A phenylalanine on a loop of the target, oxidized purine nucleoside triphosphate hydrolase, lies among aromatic and aliphatic side chains of the starting nanobody. Nearby, the nanobody's CDR3 loop reaches into a pocket containing two adjacent aspartates. All structures and binding effects described here are computed predictions, not experimental findings.

Target: MDKKLRQATICLLRKNDEVLLAMKKRGFGVGKWNGVGGKVKEGETVEQAAIRETQEEIGVTPVAIEQVAVLDFRFPDVPAEKNWDQQVVVFICNEWTGEFAESEEMLPKWFKISEIPYDQMWSDDVFWMPKVFSGQKVKAEFIFSGEGKLKEHKFKELV

Starting binder: DVQLVESGGGLVQAGGSLRLSCAASGFTFSSYPMYWGRQAPGKGREWVSGINADGSFTAYASSVKGRFTISRDNAKNTLYLQMNNLKPEDTALYYCVKERGYGRFASDSDDDLLYWGQGTQVTVSS

Numbering is sequential along each chain and follows no antibody scheme. Each trial edits the baseline, meaning the best binder so far.

## Trial 1: positions 103 and 113

Once G to Y at position 103 and L to F at position 113 are made, the predicted interaction with the target is strengthened. In CDR3, glycine only grazes target W122, whereas tyrosine lies against target F28, G29 and W122, plausibly filling empty space. Binder F113 keeps leucine's contact with target W84. Neither edit is isolated, and both enter the baseline.

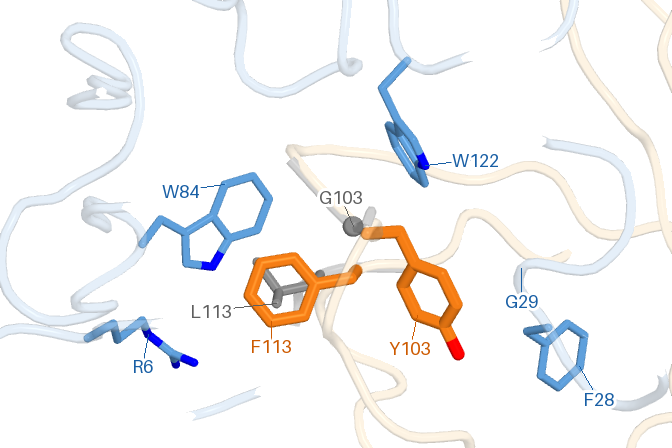
G to Y at position 103 and L to F at position 113, with old side chains gray, new ones orange, and target R6, F28, G29, W84 and W122 blue. Here and below, any dashes link polar atoms that lie close in one sampled model; the text follows the consensus of the predictions, so the two can differ.

## Trial 2: positions 32 and 101

Here's what Y to W at position 32 and G to L at position 101 do to this binder: they lower predicted affinity. Either ring at CDR1 position 32 only brushes the target. Leucine meets target F75, W84 and G148 but loses glycine's backbone hydrogen bond to target G146. The contacts do not reveal which edit is costly.

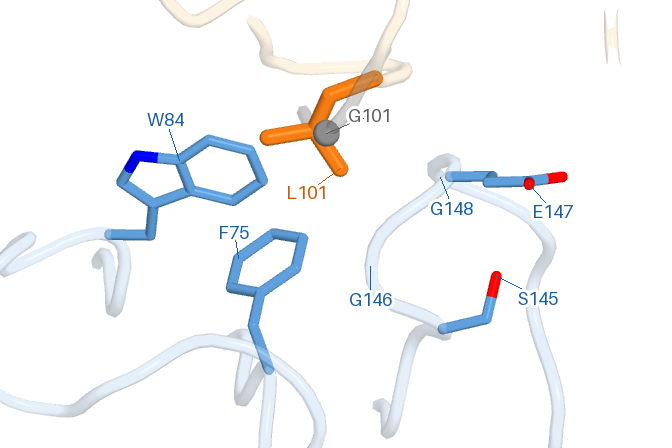
G to L at position 101, with target F75, W84, G146 and G148.

## Trial 3: positions 33 and 57

When P to Y at position 33 and F to A at position 57 are introduced, modelled binding declines. Tyrosine in CDR1 retains proline's contact with target K32, but alanine in CDR2 gives up target M23, V30 and L107. Uncovering that hydrophobic patch may contribute, as may binder Y35 losing its hold on target V30.

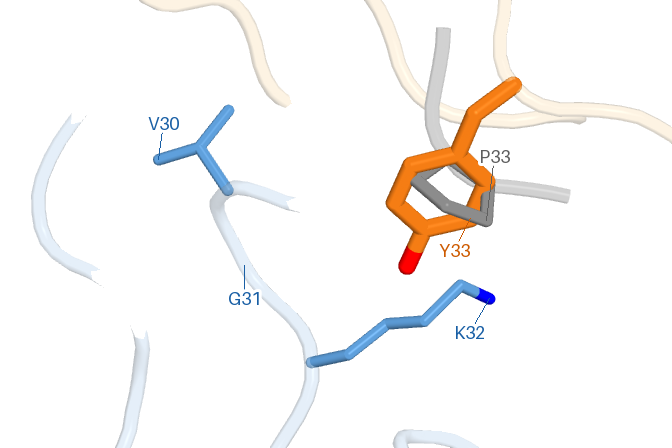
P to Y at position 33, with target V30, G31 and K32.

## Trial 4: positions 103 and 108

Once Y to G at position 103 and D to P at position 108 are made, the computed interaction is undermined. Glycine gives up the ring's packing against target F28 and G29. Proline still touches target F28 but lacks aspartate's hydrogen bond to that backbone and its salt bridge to target K24. Either CDR3 loss could matter.

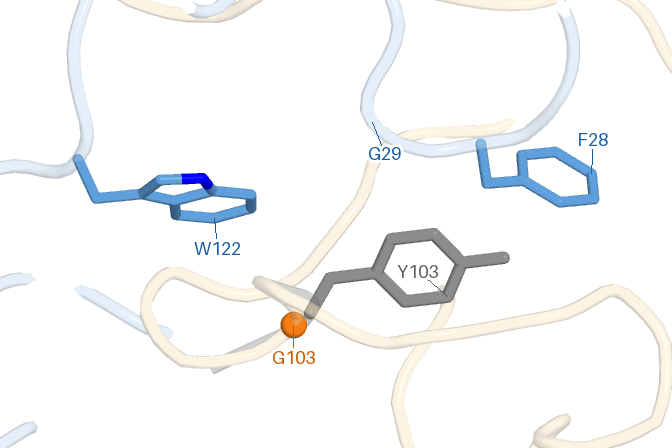
Y to G at position 103, with target F28, G29 and W122.

## Trial 5: positions 101 and 108

G to S at position 101 and D to T at position 108 keep predicted affinity about the same. Serine trades the backbone bond to target G146 for contact with target W84, and threonine loses aspartate's links to target K24 and F28. Those polar contacts therefore seem dispensable or replaceable. The baseline stays.

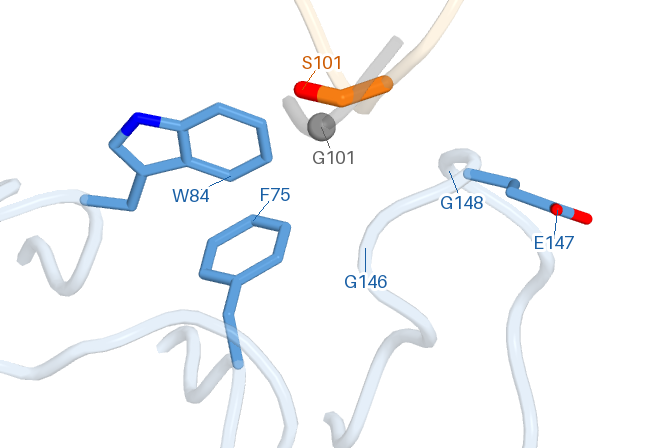
G to S at position 101, with target W84 and G146.

## Trial 6: positions 33 and 103

When P to A at position 33 and Y to G at position 103 are introduced, predicted binding declines. Alanine no longer rests on target K32, and glycine leaves target F28 and G29. Both edits withdraw packing from the same target loop, a likely source of the decline.

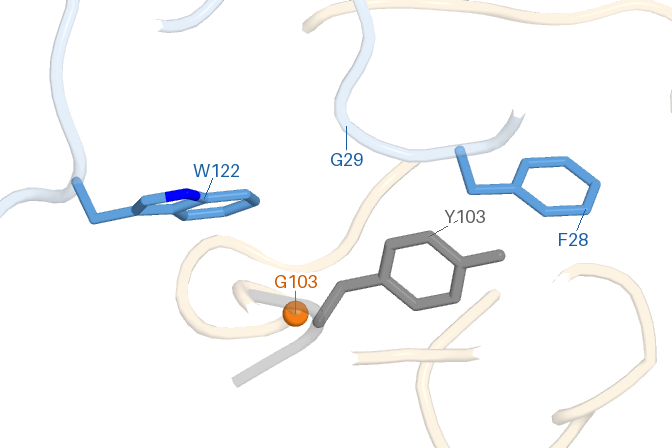
Y to G at position 103, beside target F28, G29 and W122.

## Trial 7: positions 35 and 104

Once Y to I at position 35 and R to P at position 104 are made, the modelled interaction is severely undermined. Tyrosine in CDR1 covers target F28 to V30 and hydrogen-bonds to that loop's backbone, while isoleucine scarcely reaches it. Proline keeps contact with target W122 but forfeits arginine's salt bridges to target D124 and D125 and its hydrogen bond to target N34. Both losses probably contribute.

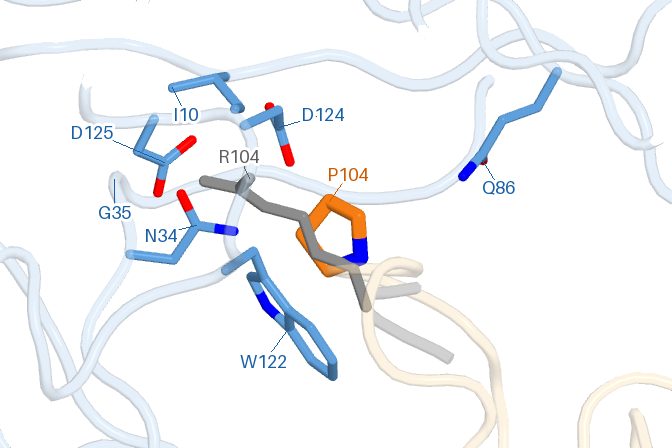
R to P at position 104, with target N34, W122, D124 and D125.

## Trial 8: positions 103 and 108

Here's what Y to G at position 103 and D to I at position 108 do: they lower expected affinity. Isoleucine touches target F28 without aspartate's polar bonds, and glycine again leaves target F28 and G29. Since trial 5 tolerates losing the aspartate, the missing tyrosine is the likelier cause.

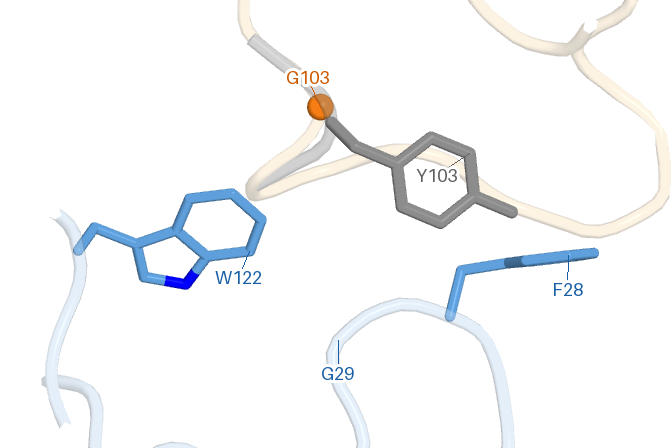
Y to G at position 103, near target F28, G29 and W122.

## Trial 9: positions 101 and 114

When G to L at position 101 and L to R at position 114 are introduced, computed binding holds roughly steady, and the baseline stays. Arginine keeps leucine's contact with target F28, perhaps through its hydrocarbon stem. Binder L101 again loses the bond to target G146, this time only skimming target W122 and G148. That casts suspicion on binder W32 in trial 2, although R114 could be compensating here.

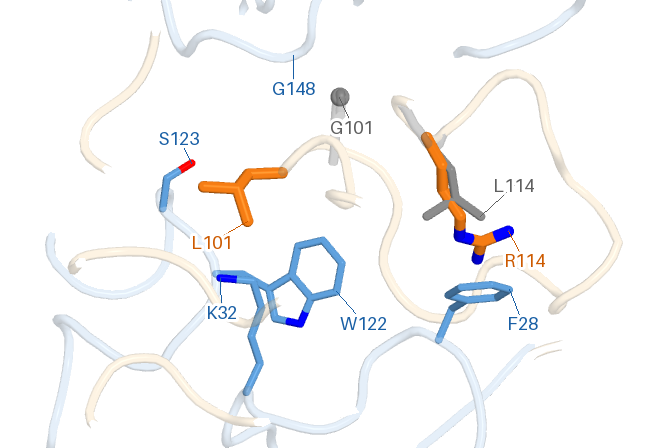
G to L at position 101 and L to R at position 114, with the old binder overlaid on the new pose beside target F28, W122 and G148.

## Trial 10: positions 32 and 115

Once Y to V at position 32 and Y to N at position 115 are made, the predicted interaction is strengthened. Valine makes no lasting target contact, where tyrosine makes very little. In CDR3, asparagine replaces ring packing on target E147 with a hydrogen bond, plausibly a better match for a carboxylate. Either edit may supply the gain, and both enter the baseline.

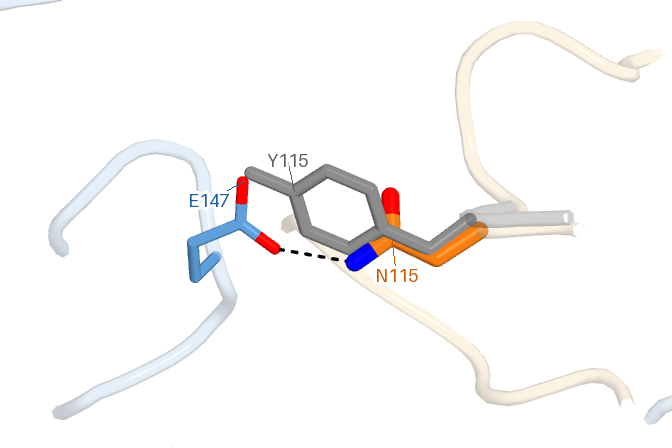
Y to N at position 115, with target E147.

## Trial 11: positions 52 and 102

N to L at position 52 and Y to K at position 102 sharply lower predicted affinity. Leucine in CDR2 preserves contact with target G31. Lysine forms a salt bridge to target D124 in place of tyrosine's hydrogen bond, but abandons target F73 and F75. This aromatic wall appears to need a ring more than an added charge.

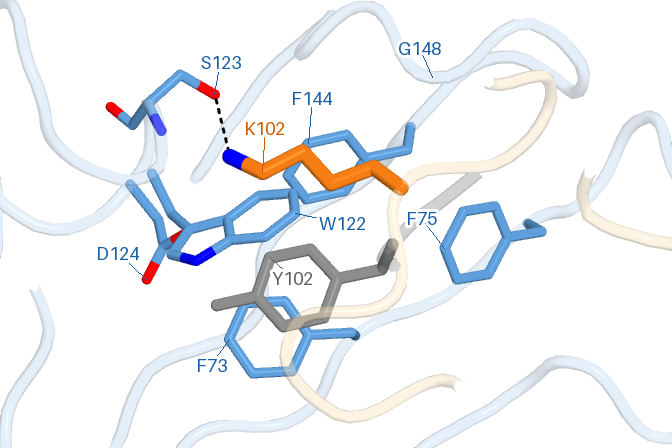
Y to K at position 102, with target F73, F75, D124 and F144.

## Trial 12: positions 33 and 112

When P to R at position 33 and D to L at position 112 are introduced, modelled binding declines steeply. Arginine gains hydrogen bonds to the target backbone at V30 and G31, but brings positive charge beside target K32, where proline is neutral. Leucine stays against target W84 while losing aspartate's salt bridge to target K82. Both edits seem to worsen the charge match.

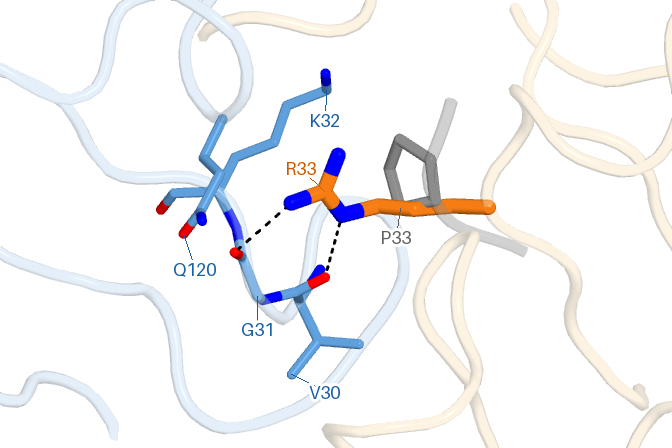
P to R at position 33, with target V30, G31 and K32.

## Trial 13: positions 59 and 103

Once A to L at position 59 and Y to W at position 103 are made, the computed interaction is greatly undermined. Leucine in CDR2 keeps target V30 and adds target K25. Tryptophan fails to reproduce tyrosine's packing on target F28 and G29, and binder P33 loses target G31 and K32. Extra bulk at either position may unseat the binder from this loop.

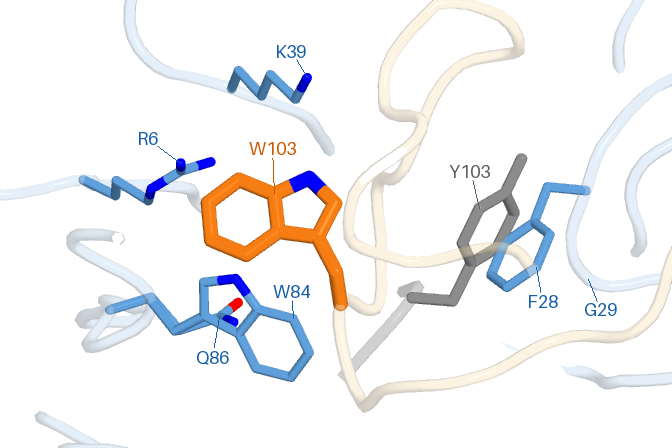
Y to W at position 103, with target F28, G29, W84 and Q86.

## Trial 14: positions 104 and 114

Here's what R to Y at position 104 and L to I at position 114 do: they lower predicted affinity. Isoleucine retains contact with target F28. Tyrosine adds packing against target I10, F73 and V88, but offers target D124 and D125 hydrogen bonds instead of salt bridges. The acidic pair apparently prefers a cation.

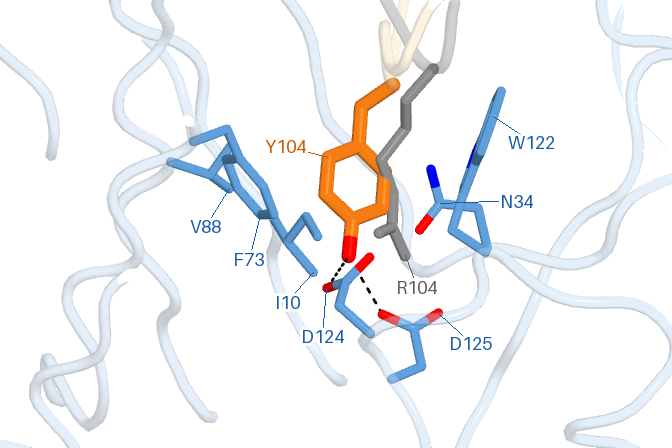
R to Y at position 104, with target I10, F73, V88, D124 and D125.

## Trial 15: positions 103 and 115

When Y to G at position 103 and N to Y at position 115 are introduced, expected binding declines. These reversions remove the ring from target F28 and G29 and turn the hydrogen bond to target E147 back into simple packing. Their effects cannot be separated, though every trial restoring binder G103 fares worse.

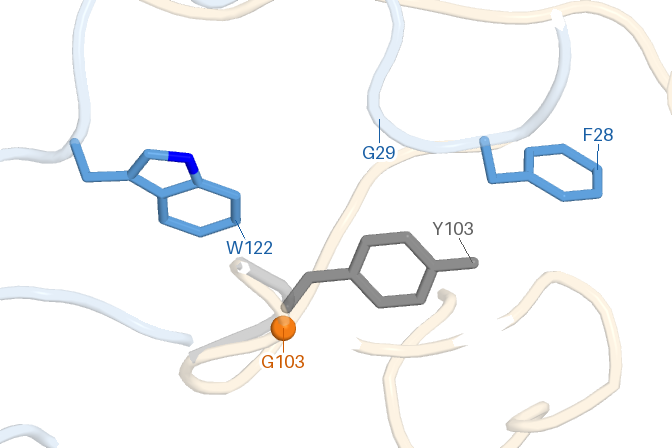
Y to G at position 103, alongside target F28, G29 and W122.

## What this target wants

The best design is the baseline from trial 10, carrying V32, Y103, F113 and N115. It is predicted to bind far better than the start, with a confidently modelled interface.

Final binder: DVQLVESGGGLVQAGGSLRLSCAASGFTFSSVPMYWGRQAPGKGREWVSGINADGSFTAYASSVKGRFTISRDNAKNTLYLQMNNLKPEDTALYYCVKERGYYRFASDSDDDFLNWGQGTQVTVSS

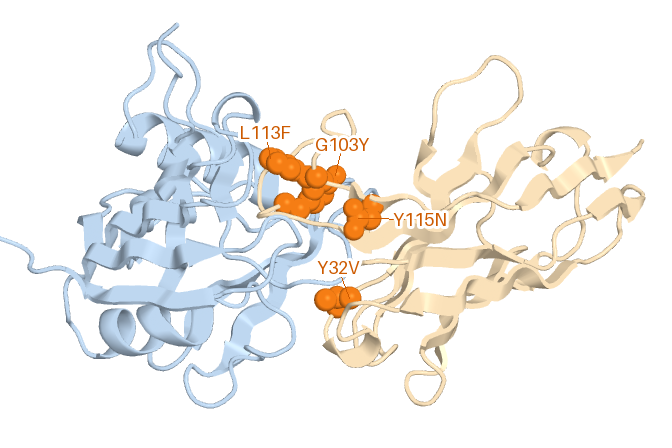
The final complex, with the target pale blue, the binder pale orange, and side chains that differ from the start as orange spheres.

The predictions favor a CDR3 that matches both the charges and the rings of the pocket: cationic R104 for target D124 and D125, and aromatic Y102 for target F73, F75 and F144. Along the target's F28 loop, they favor binder tyrosines at 35 and 103, neutral P33, and a hydrophobic ring at 57. Binder D112 suits target K82, and a hydrogen-bond donor at 115 suits target E147. Binder W47, F105 and W116 also supply packing but are untested, while positions 101, 108 and 114 tolerate some change.

Because the edits come in pairs, each preference is an inference. On that basis, the predictions disfavor removing the binder's charge at 104 or 112, stripping its rings at 35, 57, 102 or 103, placing a cation beside target K32, and enlarging binder positions 59 and 103 together.